# Reading an antibody interface with a phage tail assembly chaperone

The target was the phage tail assembly chaperone protein (TAC) from Micromonosporaceae.

Target sequence: MGHLTREQILARKTGRGTATLPDGSTVAIRALTRDEVLQAQESGRSTAERDTFIVATGMTDPKLSEEDVAAWAGSGDAGDLVAVSDAIAELSGLKPGAGKDATKSPAGRR

Starting antibody Fv, numbered sequentially along each chain: VH: QVQLQESGPGLVKPSETLSLTCTVSGFSVSSAFWHWVRQAPGKGLEWLGVITNDLTTRYNTPFTSRLTISVDTSKNQFSLKLSSVTAADTAVYYCARRDDDYLDHWGQGTLVTVSS VL: EIVLTQSPDFQSVTPKEKVTITCRASQSVNDHLHWYQQKPDQSPKLLIKHATQLVSGIPSRFSGSGSGTDFTLTINSLEAEDAATYYCQQSLYLPSTFGQGTKLEIK

Predicted starting complex, target first:
């Protein structure tokens, strides 16, 4: 029931959470801002480049540069990177199911 | 005492491939991230790309189709190839080591002129 | 791509005076902002890492400040050997980018 003031809108921070890696360890994450979402979706980015941008932007602890995330992706920890990228995207409203309007896309029916 | 030294031809003809090598002394090329940066005469610094210790490469957008960075661990070197060069590729080329988050060691630079 | 805009482009400065150079990033780079000095016909040399941390061997007249989008390099008492071009660099996002440079000359 909240009506937001101009000051409350300008002071809002992106959502925060954690991502759990396949081995059970965790990292801290935040949702991307609208401008960051638009940057992640720029034409000319490959899927791998989008993922490194999302993780570098939205992972808050540990904080890694995009160069570090690229190295992380190349070291055989790809499942870890995907888990973190997916968690940030979900927190940011970028993935199917983020809104919990949860009918799966059926292959023609359900 | 880490030292980097660029080497390669100083003159390259248009449409050919510019090829440079950075020789690393005092440190294993396998243990850091390695960058190429260039500087056209009278202009600023332009980041070209990086190769990480696990051999992942990332290139600046204008160069993605023309640039290859690679490592030769047996010679403790990393290299740059830039294909289809034009006069706009005339520059001093620097190799550099990334430590932590910044470029802490640079080669002395080598001028490459693209001219017919 | 993160644009770094330095100010001023050029400054002629009297020795012993304080010099301030700014770098503004088009979006936050947190503290992933570094400063380099380049003297004529030389390679760049790292001065300040992570916005504020003076590199070992660099004279204490150099200092850095800022975080996020607004950064400053200060030379508190300029010496003749400080005539050079100064660059900021962000390393948080790919492609890594440099500012356009600030050239200092001694009067």
């Amino acid at each position: 029931m909240g009506h937001l003031t101009r000051e409350q809108i300008l002071a809002r921070k992106t959502g925060r959470g954690t991502a759990t890696l396949p081995d059970g360890s965790t990292v801290a994450i935040r949702a991307l801002t609208r401008d960051e979402v638009l940057q992640a979706q720029e034409s000319g980015r490959s899927t791998a480049e989008r993922d490194t941008f999302i993780v570098a932007t939205g992972m808050t602890d540990p904080k890694l540069s995009e160069e570090d995330v690229a190295a992380w992706a190349g070291s055989g920890d790809a499942g870890d990177l995907v888990a973190v990228s997916d968690a940030i995207a979900e927190l940011s409203g970028l993935k199917p199911g983020a809104g919990k309007d949860a009918t799966k896309s059926p292959a023609g029916r359900r | 005492q880490v030292q980097l030294q660029e080497s390669g031809p100083g003159l390259v003809k248009p449409s050919e491939t510019l090829s440079l090598t950075c020789t690393v002394s005092g440190f294993s090329v396998s243990s850091a991230f390695w960058h190429w940066v260039r500087q056209a005469p009278g202009k600023g610094l332009e980041w070209l790309g990086v190769i990480t210790n696990d051999l992942t490469t990332r290139y600046n957008t204008p160069f993605t189709s023309r640039l290859t960075i690679s490592v030769d661990t047996s010679k403790n070197q990393f290299s740059l190839k830039l294909s289809s060069v034009t006069a706009a590729d005339t520059a001093v080329y620097y190799c550099a080591r990334r430590d932590d988050d910044y470029l802490d060691h640079w080669g002395q630079g080598t001028l490459v002129t693209v001219s017919s | 791509e993160i644009v770094l805009t330095q100010s001023p482009d050029f400054q002629s400065v009297t020795p012993k005076e304080k010099v301030t150079i700014t770098c503004r990033a088009s979006q936050s780079v947190n503290d992933h902002l570094h400063w380099y000095q380049q003297k004529p016909d030389q390679s760049p040399k790292l001065l300040i890492k992570h916005a504020t941390q003076l590199v070992s061997g660099i004279p204490s007249r150099f200092s850095g400040s800022g975080s996020g989008t607004d950064f400053t390099l200060t030379i508190n008492s300029l010496e003749a050997e400080d005539a050079a071009t100064y660059y900021c660099q962000q390393s948080l996002y790919l492609p890594s980018t440099f500012g356009q440079g600030t050239k200092l000359e001694i009067k």

Nothing was tested at the bench; all structures and effects on binding were computational predictions.

## The contacts around target E67 and F53

The first variant combined H:H35N and L:L94K (H: and L: mark the heavy and light chains; target residues have no prefix). H:H35 had hydrogen-bonded to E67, while L:L94 lay against E66 and E67 and bonded to E66 through its backbone. The predicted effect was negative, so the start remained the working design. The complex could not be modelled reliably, but asparagine may have been too short to reach E67.

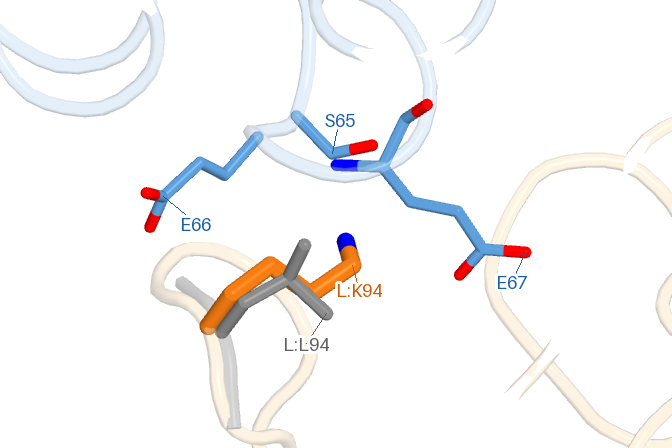
L:L94K overlaid on the earlier pose near S65, E66 and E67, with the old side chain gray, the new one orange and target residues blue. In every panel, a dashed line is a polar contact in that particular model; a bond that most other predictions lack is treated as absent in the text.

Next came L:S91K and L:Y93D. The serine had only grazed S65, whereas the tyrosine rested on F53 and T57 and hydrogen-bonded to T57. This variant was a poorer predicted binder. Its placement was uncertain, though trading an aromatic ring for a small charged group plausibly left F53 uncovered.

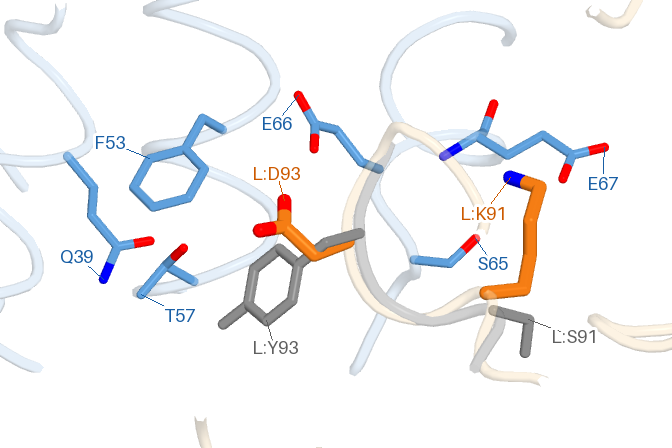
L:Y93D and L:S91K on the earlier pose, with Q39, F53, T57 and S65 to E67.

## CDR-H2 and the helix end at target A71

H:D54R was paired with L:N30T. H:D54 had contacted A71, G74 and S75, with a hydrogen bond to the S75 backbone, and L:N30 had brushed K63. The pair was predicted to diminish binding. No dependable structure emerged; a long arginine may have fitted badly against the helix end.

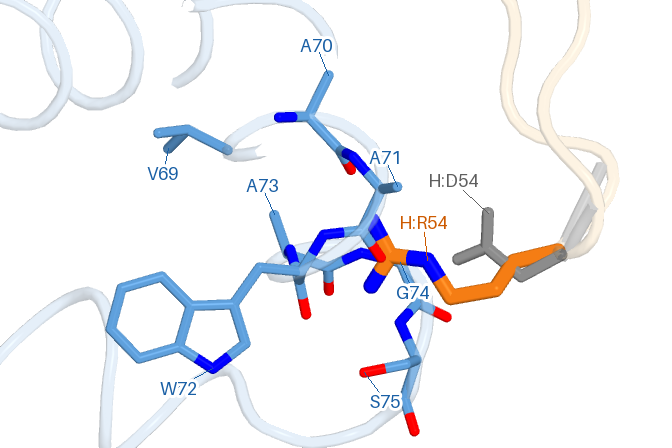
H:D54R superimposed on the earlier pose beside target residues V69 to S75.

Another variant replaced the same aspartate through H:D54T and added H:T56V, where threonine had leaned on A70. It was expected to be a much stronger binder and became the working design. H:T54 still touched A71, G74 and S75 but hydrogen-bonded to the backbone of A71. H:V56 stayed on A70, and H:R58 gained contact with E49. Compact, less polar side chains probably suited this alanine- and glycine-rich surface, although neither substitution was tested alone.

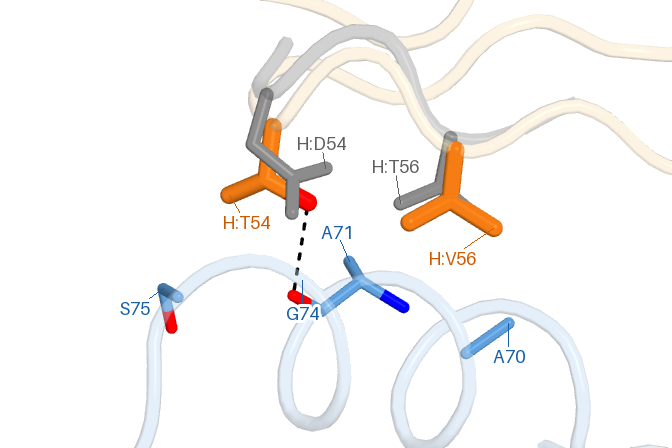
H:D54T and H:T56V against A70, A71, G74 and S75.

## Side chains along the target helix and beside F53

H:F33W and L:L94G changed the phenylalanine lying over E67 and A71 and the leucine beside E66 and E67. Together they were predicted to destabilize the complex severely. The binding geometry was unresolved. Tryptophan might have crowded the helix, while glycine would have removed side-chain contact and loosened CDR-L3.

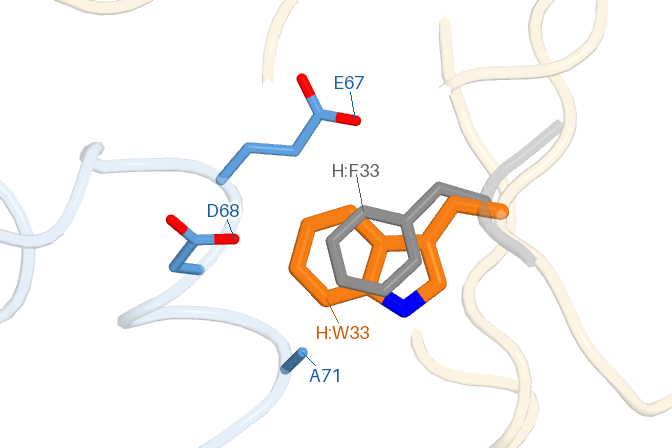
H:F33W placed on the earlier pose with E67, D68 and A71.

H:V56S put a hydroxyl on the residue touching A70, and L:Y93F removed one from the ring that met F53 and bonded to T57. The result was a far poorer predicted binder. Without a trustworthy model, losing the T57 bond and losing nonpolar contact with A70 both remained possible causes.

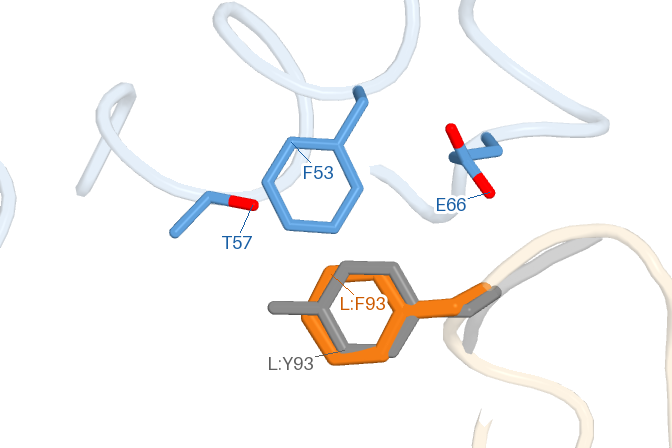
L:Y93F beside F53, T57 and E66.

H:T54H and H:V56Y introduced rings in place of the threonine bonded to A71 and the valine on A70. The predicted effect was strongly negative. The Fv could not be positioned with confidence, perhaps because CDR-H2 lay too close to the helix to accept so much bulk.

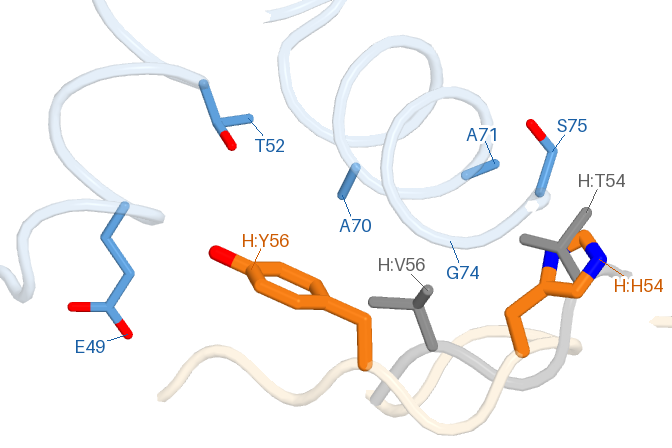
H:T54H and H:V56Y with target E49, T52, A70, A71, G74 and S75.

## The third CDRs near target S65

H:T54Q lengthened the residue at the helix end, and H:D101M replaced an aspartate in marginal contact with S65. The variant was expected to be a weaker binder. H:Q54 kept touching A71, G74 and S75 but lacked the backbone hydrogen bond, while H:M101 settled against L64 and S65. The added contact may not have made up for the missing bond.

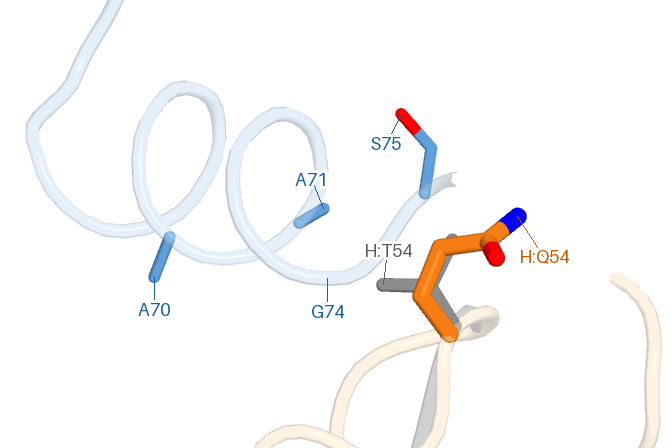
H:T54Q next to A70, A71, G74 and S75.

H:R98Y came with L:L94Y. The arginine had formed salt bridges with E67 and D68 and a hydrogen bond to S65, and the leucine had adjoined E66 and E67. These substitutions were predicted to diminish binding sharply. No reliable arrangement was found. Neutral tyrosine could not supply the salt bridges, a likely cost, and a ring at L:94 may have added crowding.

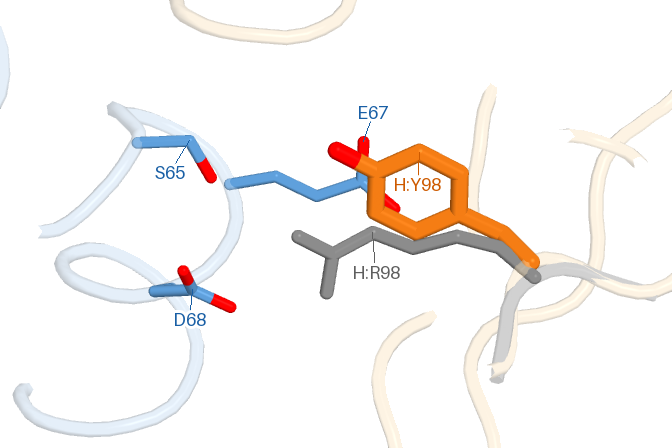
H:R98Y overlaid on the earlier pose with S65, E67 and D68.

In the next variant, L:S91R replaced the serine skimming S65, and L:L94M replaced that same leucine. The predicted effect was negative. L:R91 formed a salt bridge with E67, L:M94 preserved the leucine's contacts, and L:Y93 reached E66. However, H:R58 lost its E49 contact and E66 salt bridge, and H:R98 no longer nestled against E67. The new charge pair apparently came at the expense of existing interactions.

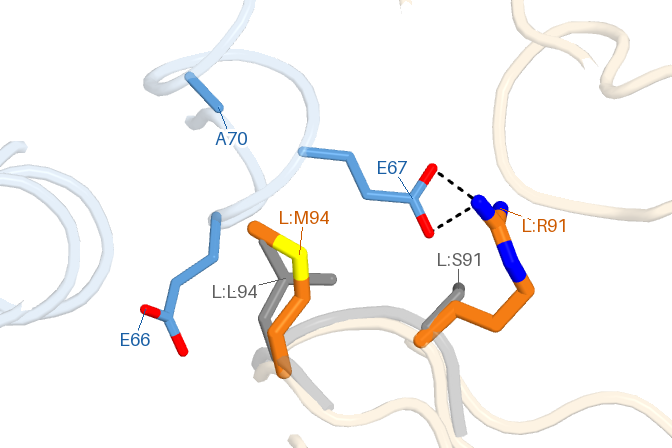
L:L94M and L:S91R with E66, E67 and A70.

## Heavy-chain positions facing target E67 to S75

H:V50E and H:T52M altered residues that had rested on E67 and A71, respectively. A much weaker binder was predicted. The contacts could not be established, but glutamate would probably have repelled E67, and methionine may have been too long for the space by A71.

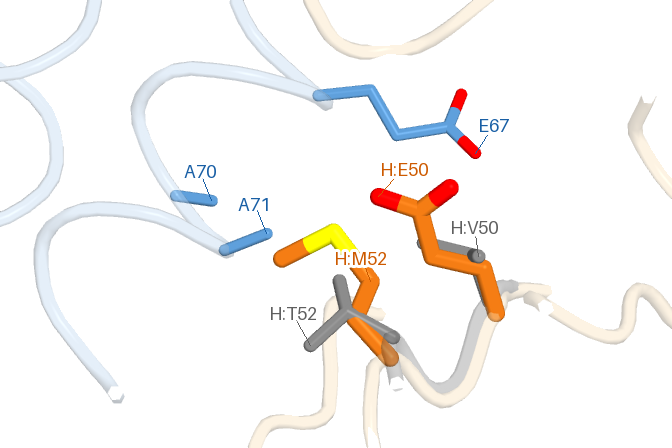
H:T52M and H:V50E on the earlier pose, facing E67, A70 and A71.

H:H35G removed the histidine bonded to E67, while H:T52Q enlarged the threonine touching A71. This combination was predicted to destabilize the complex greatly. Its structure remained uncertain; a gap beside E67 or crowding at A71 could have been responsible.

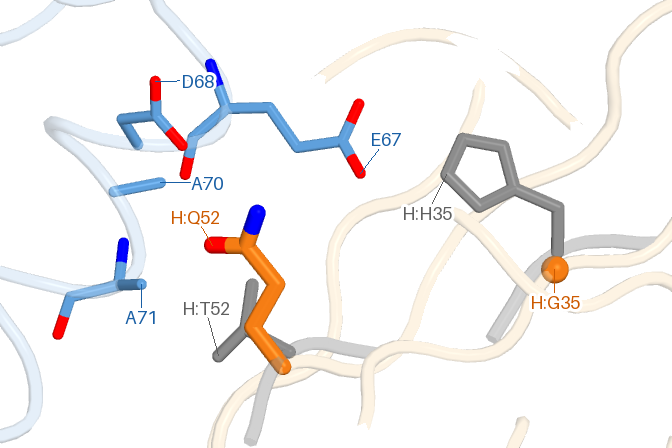
H:T52Q and H:H35G laid over the earlier pose with E67, D68, A70 and A71.

H:T54Y and H:R98L exchanged the threonine bonded to the A71 backbone and the arginine paired with E67 and D68. The variant was a far poorer predicted binder. Modelling gave no firm placement. Leucine offered the acidic pair no countercharge, and tyrosine may have been too large for the helix end.

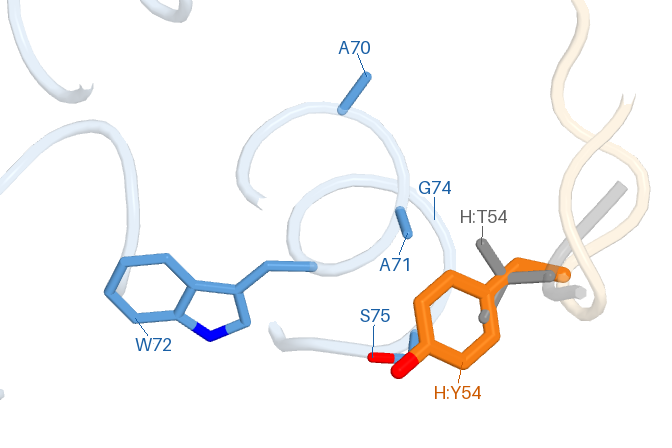
H:T54Y on the earlier pose near A70, A71, W72, G74 and S75.

H:V50T and H:V56A replaced the valines against E67 and A70. Predicted binding was essentially unchanged, and the working design was retained. H:T50 kept the E67 contact and added a hydrogen bond, and H:H35 also pressed against E67. Meanwhile H:A56 scarcely reached A70, and L:L92 lost contact with S65. Gains and losses may have cancelled.

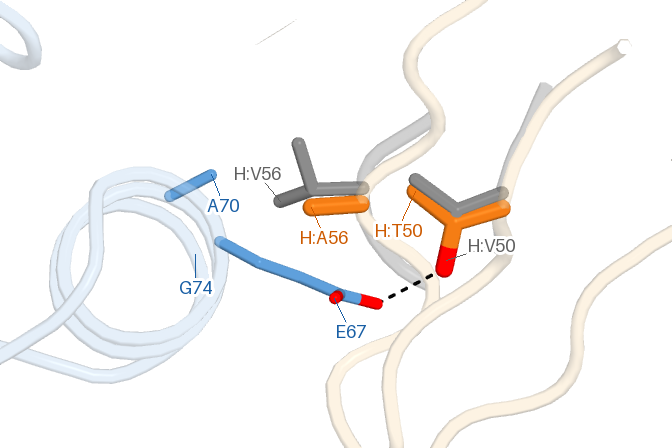
H:V50T and H:V56A with E67, A70 and G74.

## CDR-H2 and CDR-L3 around target E66

H:T54F, at the helix end, was combined with H:R58F. That arginine had touched E49, hydrogen-bonded to target T52 and formed a salt bridge with E66. The predicted effect was large and negative. No credible pose was obtained, but phenylalanine side chains could not reproduce the polar bonds of either residue, which probably mattered.

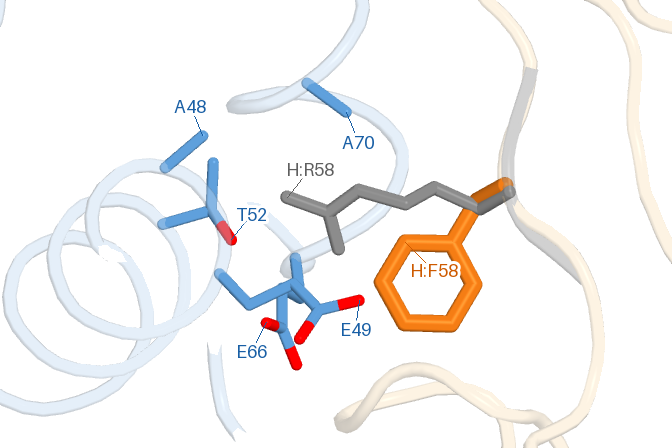
H:R58F superimposed on the earlier pose with target A48, E49, T52, E66 and A70.

H:V50S was tried with L:L92K. The valine had contacted E67, while the leucine lay on S65 and shared a backbone-to-backbone hydrogen bond with E66. The pair was predicted to boost binding, and both substitutions entered the working design. H:S50 hydrogen-bonded to E67, and L:K92 kept the E66 bond while adding bonds to the backbones of A56 and L64. Close packing against E67 passed from H:R98 to H:H35, though the arginine's salt bridges remained. Supplying donors to target oxygens likely helped, but the two contributions could not be separated.

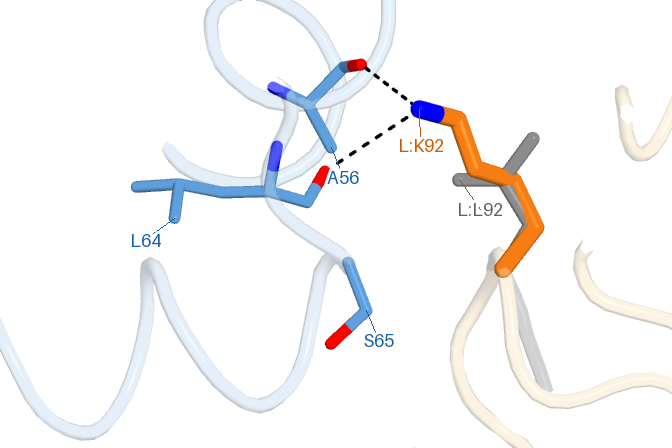
L:L92K beside A56, L64 and S65.

H:T54L and H:R58H again changed the threonine bonded to A71 and the arginine spanning target E49, T52 and E66. This variant was expected to be a much weaker binder. H:L54 touched only S75, and H:H58 merely grazed A70. H:H35, H:T52 and H:V56 lost their snug contacts with E67, A71 and A70, respectively, although H:R98 regained its fit against E67 and L:Y93 met E66. The pattern suggested that CDR-H2 had loosened from the helix.

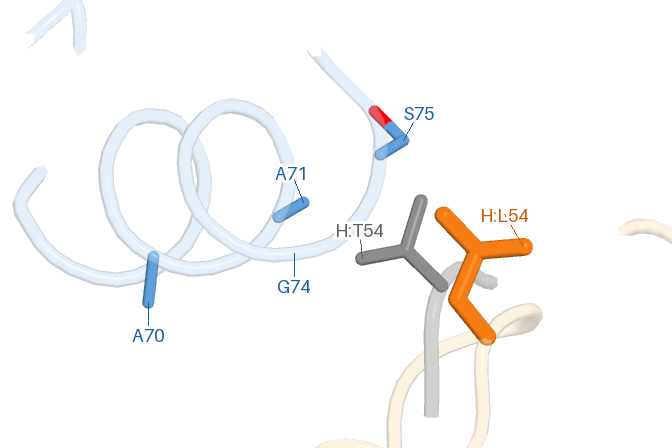
H:T54L with A70, A71, G74 and S75.

## The interface as a whole

The best design carried H:V50S, H:D54T, H:T56V and L:L92K, and it was a far better predicted binder than the start.

Final sequence: VH: QVQLQESGPGLVKPSETLSLTCTVSGFSVSSAFWHWVRQAPGKGLEWLGSITNTLVTRYNTPFTSRLTISVDTSKNQFSLKLSSVTAADTAVYYCARRDDDYLDHWGQGTLVTVSS VL: EIVLTQSPDFQSVTPKEKVTITCRASQSVNDHLHWYQQKPDQSPKLLIKHATQLVSGIPSRFSGSGSGTDFTLTINSLEAEDAATYYCQQSKYLPSTFGQGTKLEIK

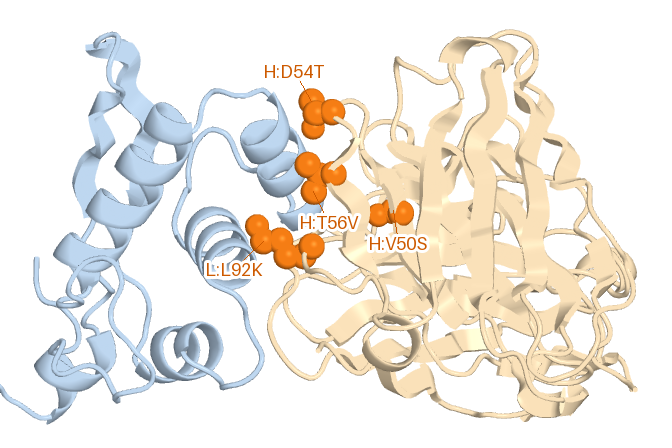
The whole final complex, with the target pale blue, the binder pale orange and side chains that differ from the start as orange spheres.

The predictions favored a binder that met the acidic E66, E67 and D68 with well-placed positive charges and hydrogen-bond donors. Arginines at H:58 and H:98 supplied the salt bridges, and histidine at H:35 and a small hydroxyl side chain at H:50 bonded to E67, with phenylalanine at H:33 and leucine at L:94 alongside. From A70 to S75, they favored compact residues: threonines at H:52 and H:54 and valine at H:56. In CDR-L3, the preferred design had lysine at L:92 to reach the target backbone and tyrosine at L:93 to engage F53 and T57.

The predictions disfavored variants with long or bulky residues at H:52 or H:54, an acid at H:50, or a replacement for either arginine or L:Y93. Extra positive charge was not enough in itself, since variants with a basic residue at L:91 or L:94 fell behind. Because substitutions always came in pairs, each preference for a single position remained an inference.